# Substitutions in a nanobody directed at a bS18 acetyltransferase

The target was the [ribosomal protein bS18]-alanine N-acetyltransferase from Cellvibrionales, or possibly one domain of it. The site comprised a helix, neighbouring strands and several loops, and the binder was a nanobody (VHH).

Target sequence: MQLMHLHAVTSIERLVSPGPWNLRQFRDSLKDHNGNVLLVGEYVRGFAIYTVGIEHADLLNIGLEPSFQGQGFGRLLLKSMIWQMPAEIKKIMLEVRVTNWRAIRFYKTMGFKKIDLRKDYYSNSKEQTSESALVMLRLLP

Starting nanobody: QLQLVESGGGLVQAGGSMRLSCAASRNVILSTAGWHRQAPGKQRELVAKITKGGPFYADSVKGRFTISRDNTKNTVYLQMNSLKVEDTAVYYCAASLPGELQIYWGQGTQVTVSS

Predicted complex (target, then binder):
């Protein structure tokens, strides 16, 4: 992921995320995280952003243009992300809103399982409410 | 449209050595590069890969195989020493470009280790 991709990535994020990252968050991510894009032709159609720690990786954000969903591209994104990780990484962790049943289902089909629940993890500033996060884990061979 | 072309496969006696090469079709620096293999009746498995963190080897080849790359030639190598009959497989090169999620695959090269 490079500076030239940020407009497209931000646009996809706004279409698919209930709490979308803004342009500044993506810009900061260029320096702080591992960000990769899915190109179909010359157009950005998806992205994945993760960090690599000592014992595990964290999937921070993943998005796929809606017209490309349900066609196996989500699996491609995740497999490619894992393949690029250092082989010492044996776990991937993520947080997902408990109400995001589509994302939870997708992660389950990709071998993630629920390991924890974090109450009031997400803020919904417009509604002045909070939402719990499901912590999910995938073990790598 | 990156193309990867493997070469160096063939027939070798057990205990022998062989070097596989994988050349990229364009003058590009590869991000992650690696070798997978598929033996008859088995699933494709990772043999070795090289990332920013350095090389990684499957336990079955550690100490016998060495992965390397030459960025000036856009080529990835697999040096295979002390070959065993169990190493018989089609070997596939795989690579990614910086900042892209796509994995590019070669067509494969046959390695046959005879007893």
């Amino acid at each position: 992921m490079q500076l030239m991709h940020l407009h497209a990535v931000t646009s996809i994020e706004r279409l698919v995320s209930p709490g979308p990252w803004n342009l500044r968050q993506f810009r900061d991510s260029l320096k702080d995280h591992n960000g990769n894009v899915l190109l179909v032709g010359e157009y950005v159609r998806g992205f994945a952003i993760y960090t690599v720690g000592i014992e595990h990786a964290d999937l921070l954000n993943i998005g796929l243009e809606p017209s490309f969903q349900g066609q196996g591209f989500g699996r491609l994104l995740l497999k490619s992300m894992i393949w690029q990780m250092p082989a010492e990484i044996k776990k991937i962790m993520l947080e997902v809103r408990v109400t995001n049943w589509r994302a939870i289902r997708f992660y389950k089909t990709m071998g993630f399982k629920k390991i924890d629940l974090r109450k009031d993890y997400y803020s919904n500033s417009k509604e002045q409410t909070s939402e719990s996060a499901l912590v999910m884990l995938r073990l790598l061979p | 449209q990156l193309q990867l072309v493997e070469s160096g496969g063939g027939l070798v006696q057990a205990g022998g050595s062989m070097r596989l090469s994988c050349a990229a079709s364009r003058n590009v620096i590869l991000s992650t590069a690696g070798w997978h293999r598929q033996a008859p009746g088995k699933q494709r498995e990772l043999v070795a890969k090289i990332t920013k963190g350095g090389p990684f080897y499957a336990d079955s080849v550690k100490g016998r195989f060495t992965i390397s790359r030459d960025n000036t030639k856009n080529t990835v190598y697999l040096q295979m020493n002390s070959l065993k009959v169990e190493d018989t497989a089609v070997y596939y090169c795989a690579a990614s470009l910086p900042g892209e999620l796509q994995i590019y695959w070669g067509q494969g090269t046959q390695v046959t280790v005879s007893s």

Residues were numbered sequentially along each chain, not by an antibody convention. All structures and binding outcomes were predictions drawn from modelled interfaces, and none was measured. Each trial altered the current lead, meaning the best design up to that point, in its complementarity-determining regions (CDRs).

## 1. p.Leu101Phe

The CDR3 substitution p.Leu101Phe increased predicted affinity over the starting design. The starting nanobody could not be placed reliably on the target, whereas the variant settled with Phe101 against target Asn36, Val37, Leu38, Phe47, Ala48, Leu77, Ser80 and Met81. Its backbone also formed hydrogen bonds with the Val37 backbone and with Ser80.

The aromatic ring probably filled this largely hydrophobic patch between strands and helix better than leucine did. The variant became the current lead.

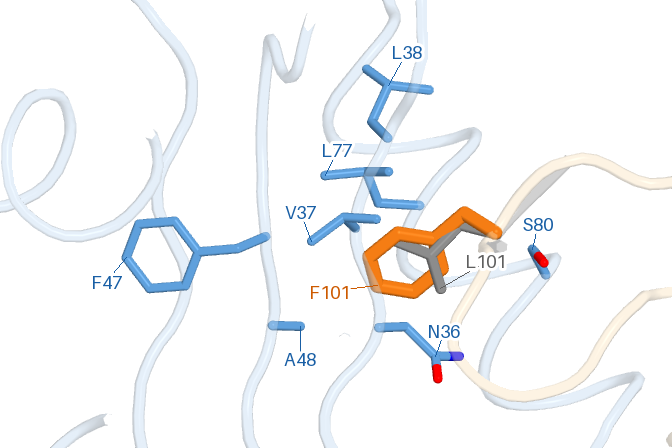
The p.Leu101Phe site, with the old side chain in gray, the new one in orange and target residues including Val37, Phe47 and Leu77 in blue. Dashes in these pictures mark polar contacts in a single prediction; the description keeps to bonds found in a majority of the models.

## 2. p.Lys49Tyr and p.Ala95Phe

Combining p.Lys49Tyr in CDR2 with p.Ala95Phe in CDR3 was predicted to be severely damaging. In the current lead, Lys49 hydrogen-bonded to the backbone of target Trp83 and Met85, while Ala95 only grazed Trp83. The variant had no dependable binding mode and was discarded. Loss of the lysine amine, a good donor to backbone carbonyls, or crowding by phenylalanine could have been responsible.

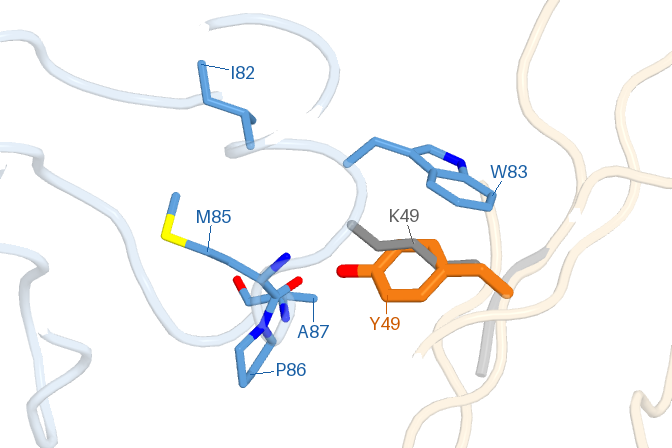
The p.Lys49Tyr substitution beside target Ile82, Trp83 and Met85.

## 3. p.Ala94Tyr

Predicted affinity fell sharply with p.Ala94Tyr in CDR3. The alanine methyl group had rested against target Trp83, and the tyrosine variant could not be positioned with confidence. The space beside the indole ring was probably too tight for a bulky side chain, and Ala94 was retained.

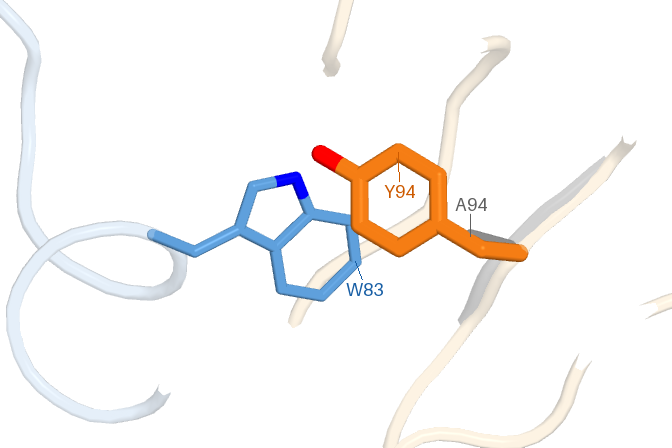
The p.Ala94Tyr substitution next to target Trp83.

## 4. p.Ser31Asn, p.Ala94Phe and p.Gly99Leu

Together, p.Ser31Asn in CDR1 and p.Ala94Phe and p.Gly99Leu in CDR3 greatly decreased predicted affinity. Ser31 had brushed target Gln84, Ala94 had met Trp83, and Gly99 had formed main-chain hydrogen bonds with Met1 and Val37. No reliable complex emerged, and none of the substitutions was kept. An aromatic residue at position 94 was a plausible cause, given trial 3, but was not isolated here.

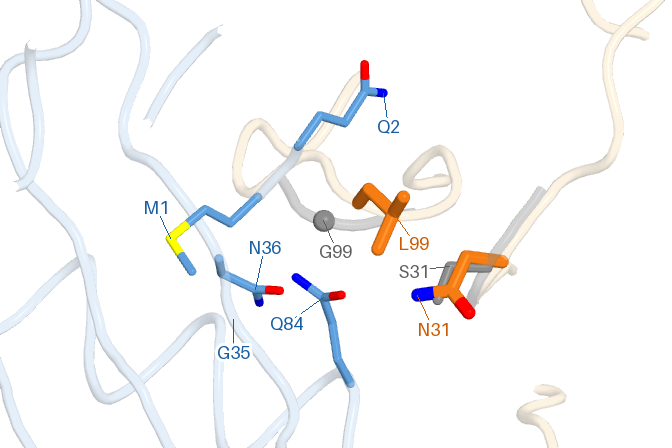
The p.Gly99Leu and p.Ser31Asn sites with target Met1, Asn36 and Gln84.

## 5. p.Thr32Trp and p.Lys49Val

The pairing of p.Thr32Trp in CDR1 with p.Lys49Val was predicted to be highly damaging. Thr32 had lain against target Trp83 and Gln84 and hydrogen-bonded to the Gln84 backbone. Tryptophan may have been too large there, and valine's side chain could not replace the lysine's bonds to Trp83 and Met85. The variant's placement was uncertain, and the current lead stood.

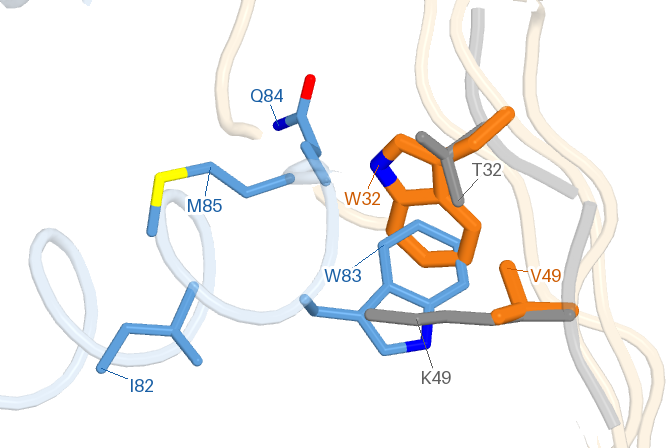
The p.Thr32Trp and p.Lys49Val substitutions along target Ile82 to Met85.

## 6. p.Gly53Asp

With p.Gly53Asp in CDR2, predicted affinity fell steeply. Gly53 had made only glancing contact with target Pro86 and Glu88, and the variant adopted no convincing orientation. The new carboxylate may have been repelled by Glu88, or the loop may have needed glycine's backbone freedom. Glycine was kept.

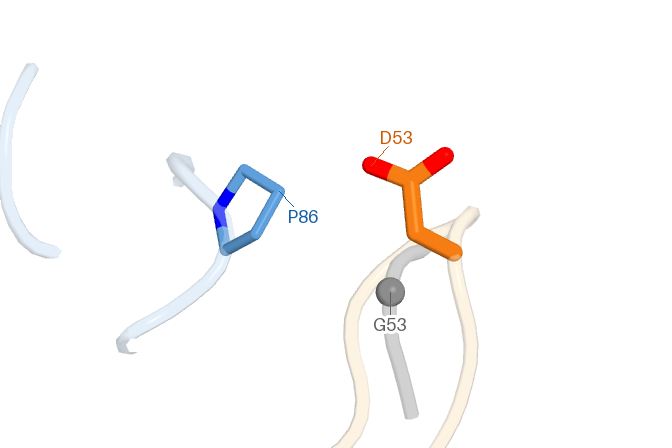
The p.Gly53Asp substitution near target Pro86.

## 7. p.Gly99Met

On its own, p.Gly99Met caused a large decrease in predicted affinity and was not adopted. Gly99 had paired with the backbone of target Met1 and Val37, but the variant gave no trustworthy complex. Methionine can in principle make the same backbone bonds, so the contacts did not explain the loss.

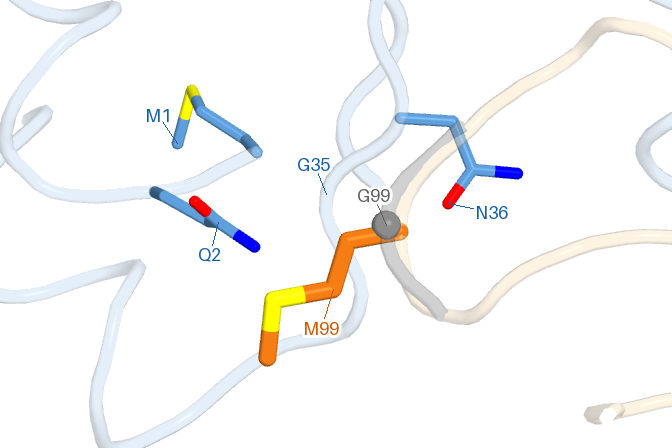
The p.Gly99Met substitution among target Met1, Gln2, Gly35 and Asn36.

## 8. p.Lys49Ile, p.Gly53Phe and p.Ala95Leu

The combination of p.Lys49Ile, p.Gly53Phe and p.Ala95Leu was predicted to be strongly damaging. It removed the lysine's hydrogen bonds to target Trp83 and Met85 and enlarged small residues lying near Pro86, Glu88 and Trp83. Lost bonding or added bulk might explain why no binding mode was resolved. The current lead was unchanged.

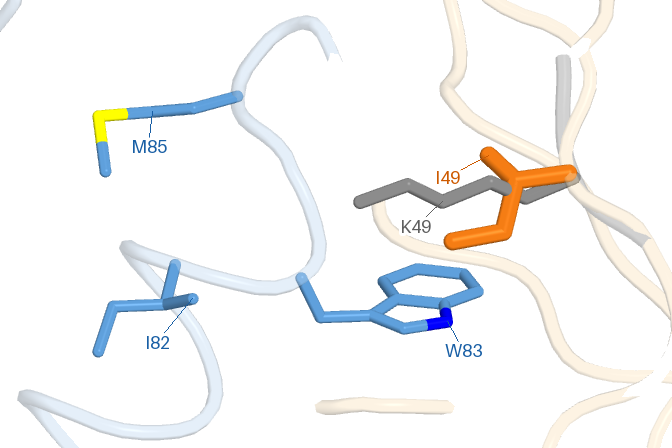
The p.Lys49Ile site with target Ile82, Trp83 and Met85.

## 9. p.Ser31Thr, p.Thr51Phe and p.Ser96Tyr

Predicted affinity fell far below that of the current lead with p.Ser31Thr, p.Thr51Phe and p.Ser96Tyr. Thr51 in CDR2 had sat against target Met85 and Pro86. Ser96 in CDR3 had contacted and hydrogen-bonded to Gln84, which Ser31 only skimmed. The new rings may have overcrowded this region, although the variant could not be placed well enough to tell. It was dropped.

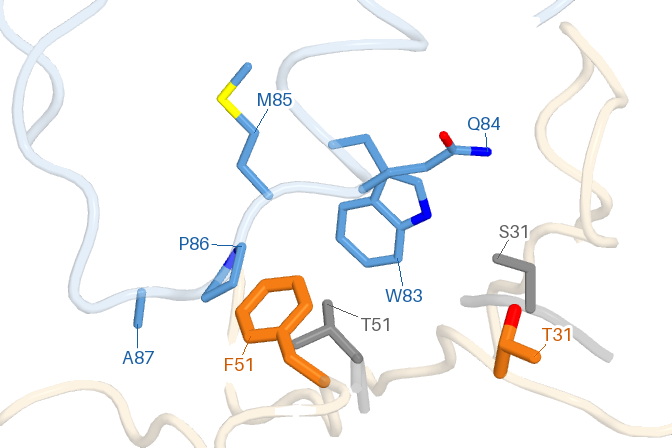
The p.Thr51Phe and p.Ser31Thr substitutions along target Trp83 to Ala87.

## 10. p.Ser96Ile

The single substitution p.Ser96Ile was predicted to be very damaging. It removed the hydroxyl that had bonded to target Gln84 and left no well-defined complex. A need for a small polar side chain would fit both this result and the tyrosine variant in trial 9. Ser96 remained.

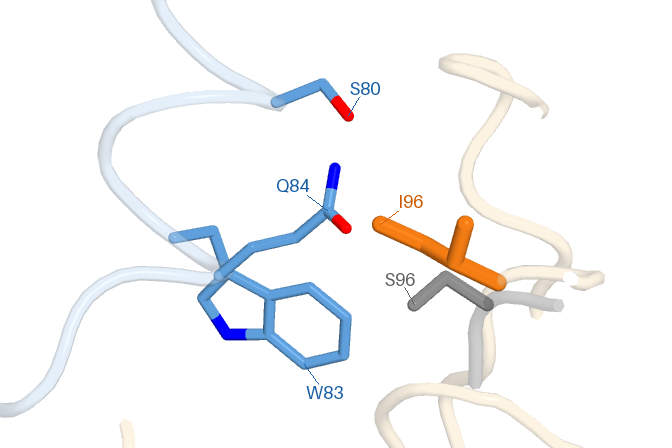
The p.Ser96Ile substitution beside target Ser80, Trp83 and Gln84.

## 11. p.Ala33Val and p.Phe56Tyr

With p.Ala33Val in CDR1 and p.Phe56Tyr in CDR2, predicted affinity rose greatly. Binder residue 33 lightly touched target Trp83 both before and after, and residue 56 stayed against Ala87. These unchanged contacts did not account for the gain, and neither substitution could be credited alone. Both were carried into the current lead.

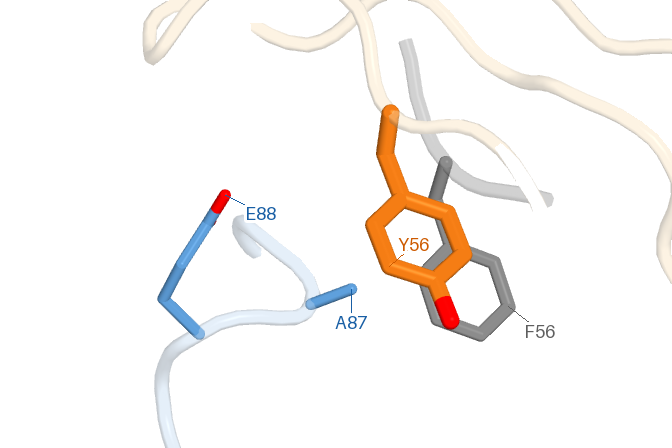
The p.Phe56Tyr substitution with target Ala87 and Glu88.

## 12. p.Thr51Val, p.Gly54Ser and p.Gln102Asn

Adding p.Thr51Val and p.Gly54Ser in CDR2 and p.Gln102Asn in CDR3 was predicted to be advantageous. Val51, similar in shape to threonine but nonpolar, kept the contacts with target Met85 and Pro86 and also reached Gln84. Position 54 made no consistent contact in either form. Unlike the longer glutamine, Asn102 steadily engaged target Leu39, lying against it and hydrogen-bonding to its backbone.

Elsewhere, binder Tyr56 gained packing with Pro86 and Glu88 and a hydrogen bond to Glu88. Binder Thr32 lost its bond to the Gln84 backbone, Ser96 its packing with Gln84, and Phe101 its contact with Leu38. The gains apparently outweighed the losses, though no single substitution was isolated. The variant became the current lead.

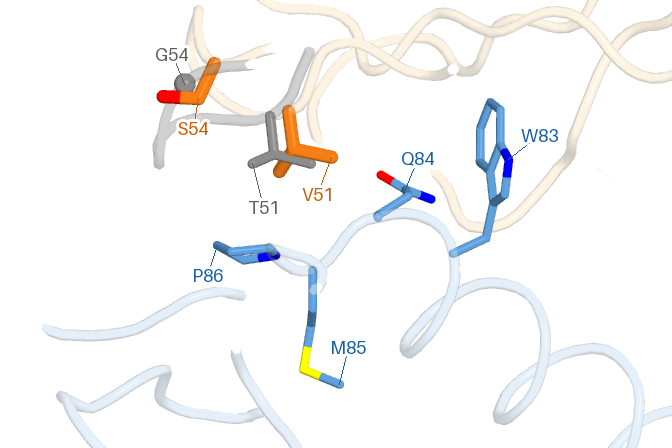
The p.Thr51Val and p.Gly54Ser sites with target Trp83 to Pro86.

## 13. p.Gly99Tyr

The substitution p.Gly99Tyr was predicted to be tolerated, with essentially no change in affinity. Tyr99 kept the main-chain bond to target Val37 and exchanged the one to Met1 for packing against Met1 and Gln2, perhaps an even trade. Position 99 therefore did not exclude every large residue, although leucine and methionine had been tried in an earlier background. The current lead kept Gly99.

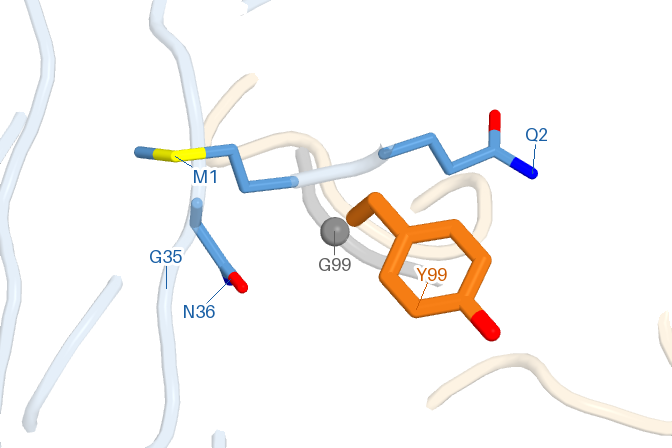
The p.Gly99Tyr substitution among target Met1, Gln2, Gly35 and Asn36.

## 14. p.Gly34Tyr, p.Ala95Val and p.Phe101Leu

Predicted affinity decreased drastically when p.Gly34Tyr in CDR1 accompanied p.Ala95Val and p.Phe101Leu. Binder Gly34 and Ala95 had just reached target Trp83, while Phe101 had occupied the patch that included Val37, Tyr50, Leu77 and Met81. Like the starting design, which also carried Leu101, the variant lacked a reliable placement. Loss of the ring probably contributed, though bulk near Trp83 may also have mattered. The substitutions were set aside.

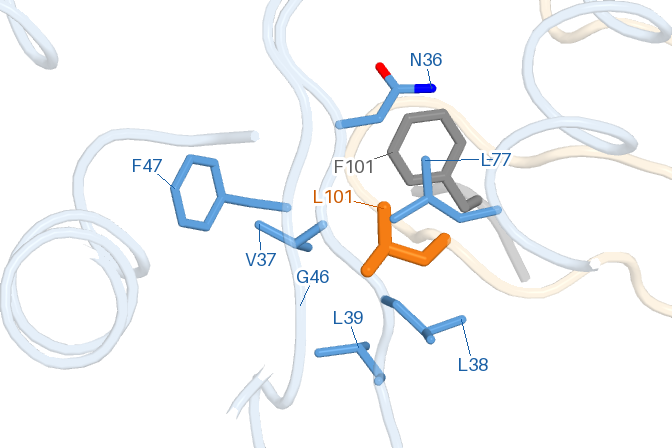
The p.Phe101Leu site with target residues including Val37, Phe47 and Leu77.

## 15. p.Lys49Phe and p.Ala94Phe

Introducing p.Lys49Phe with p.Ala94Phe was predicted to be severely damaging. The pair removed the amine that had bonded to target Trp83 and Met85 and put a ring where alanine had fitted against Trp83. Either change could explain the absence of a credible complex, and neither was retained.

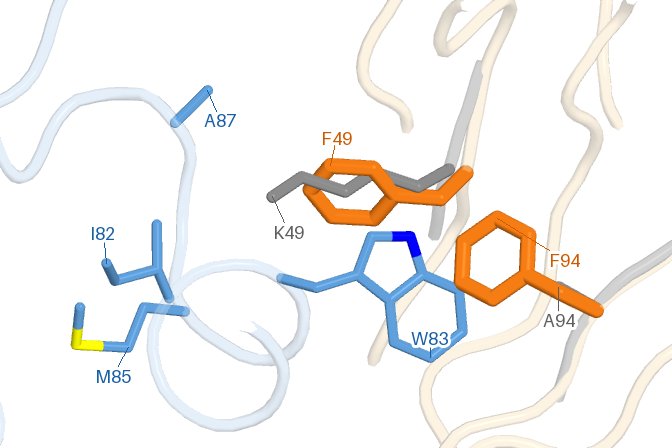
The p.Lys49Phe and p.Ala94Phe substitutions near target Ile82, Trp83, Met85 and Ala87.

## Final design and target preferences

The best design came from trial 12 and carried p.Ala33Val, p.Thr51Val, p.Gly54Ser, p.Phe56Tyr, p.Leu101Phe and p.Gln102Asn. Its interface was modelled with confidence, and its predicted affinity far exceeded that of the starting nanobody.

Final nanobody: QLQLVESGGGLVQAGGSMRLSCAASRNVILSTVGWHRQAPGKQRELVAKIVKGSPYYADSVKGRFTISRDNTKNTVYLQMNSLKVEDTAVYYCAASLPGEFNIYWGQGTQVTVSS

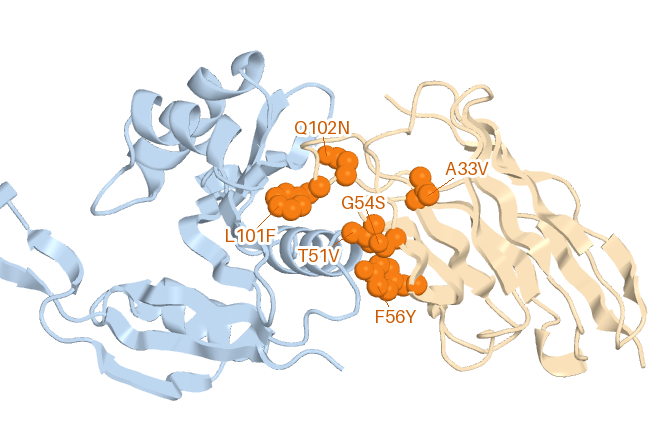
The final complex, with the target in pale blue, the binder in pale orange and side chains that differ from the start as orange spheres.

The predictions favored a binder with aromatic Phe101 in the target's hydrophobic patch, supported by backbone pairing from Gly99 and by polar Asn102 at target Leu39. Target Trp83 formed another focus, surrounded by binder Thr32, framework His36, Ala94 and Ile103. Nearby, the preferred binder residues were a long hydrogen-bond donor, Lys49, for the target backbone and a small polar one, Ser96, for Gln84. Compact Val51 and hydroxyl-bearing Tyr56 covered target Gln84 to Glu88, although they, like Val33 and Asn102, were favored only as parts of combinations.

The predictions argued against tyrosine at binder position 94, aspartate at 53, isoleucine at 96 and methionine at 99. On evidence from combined substitutions alone, they also disfavored hydrophobic replacements for Lys49 and added bulk at positions 32, 34 and 95 around target Trp83.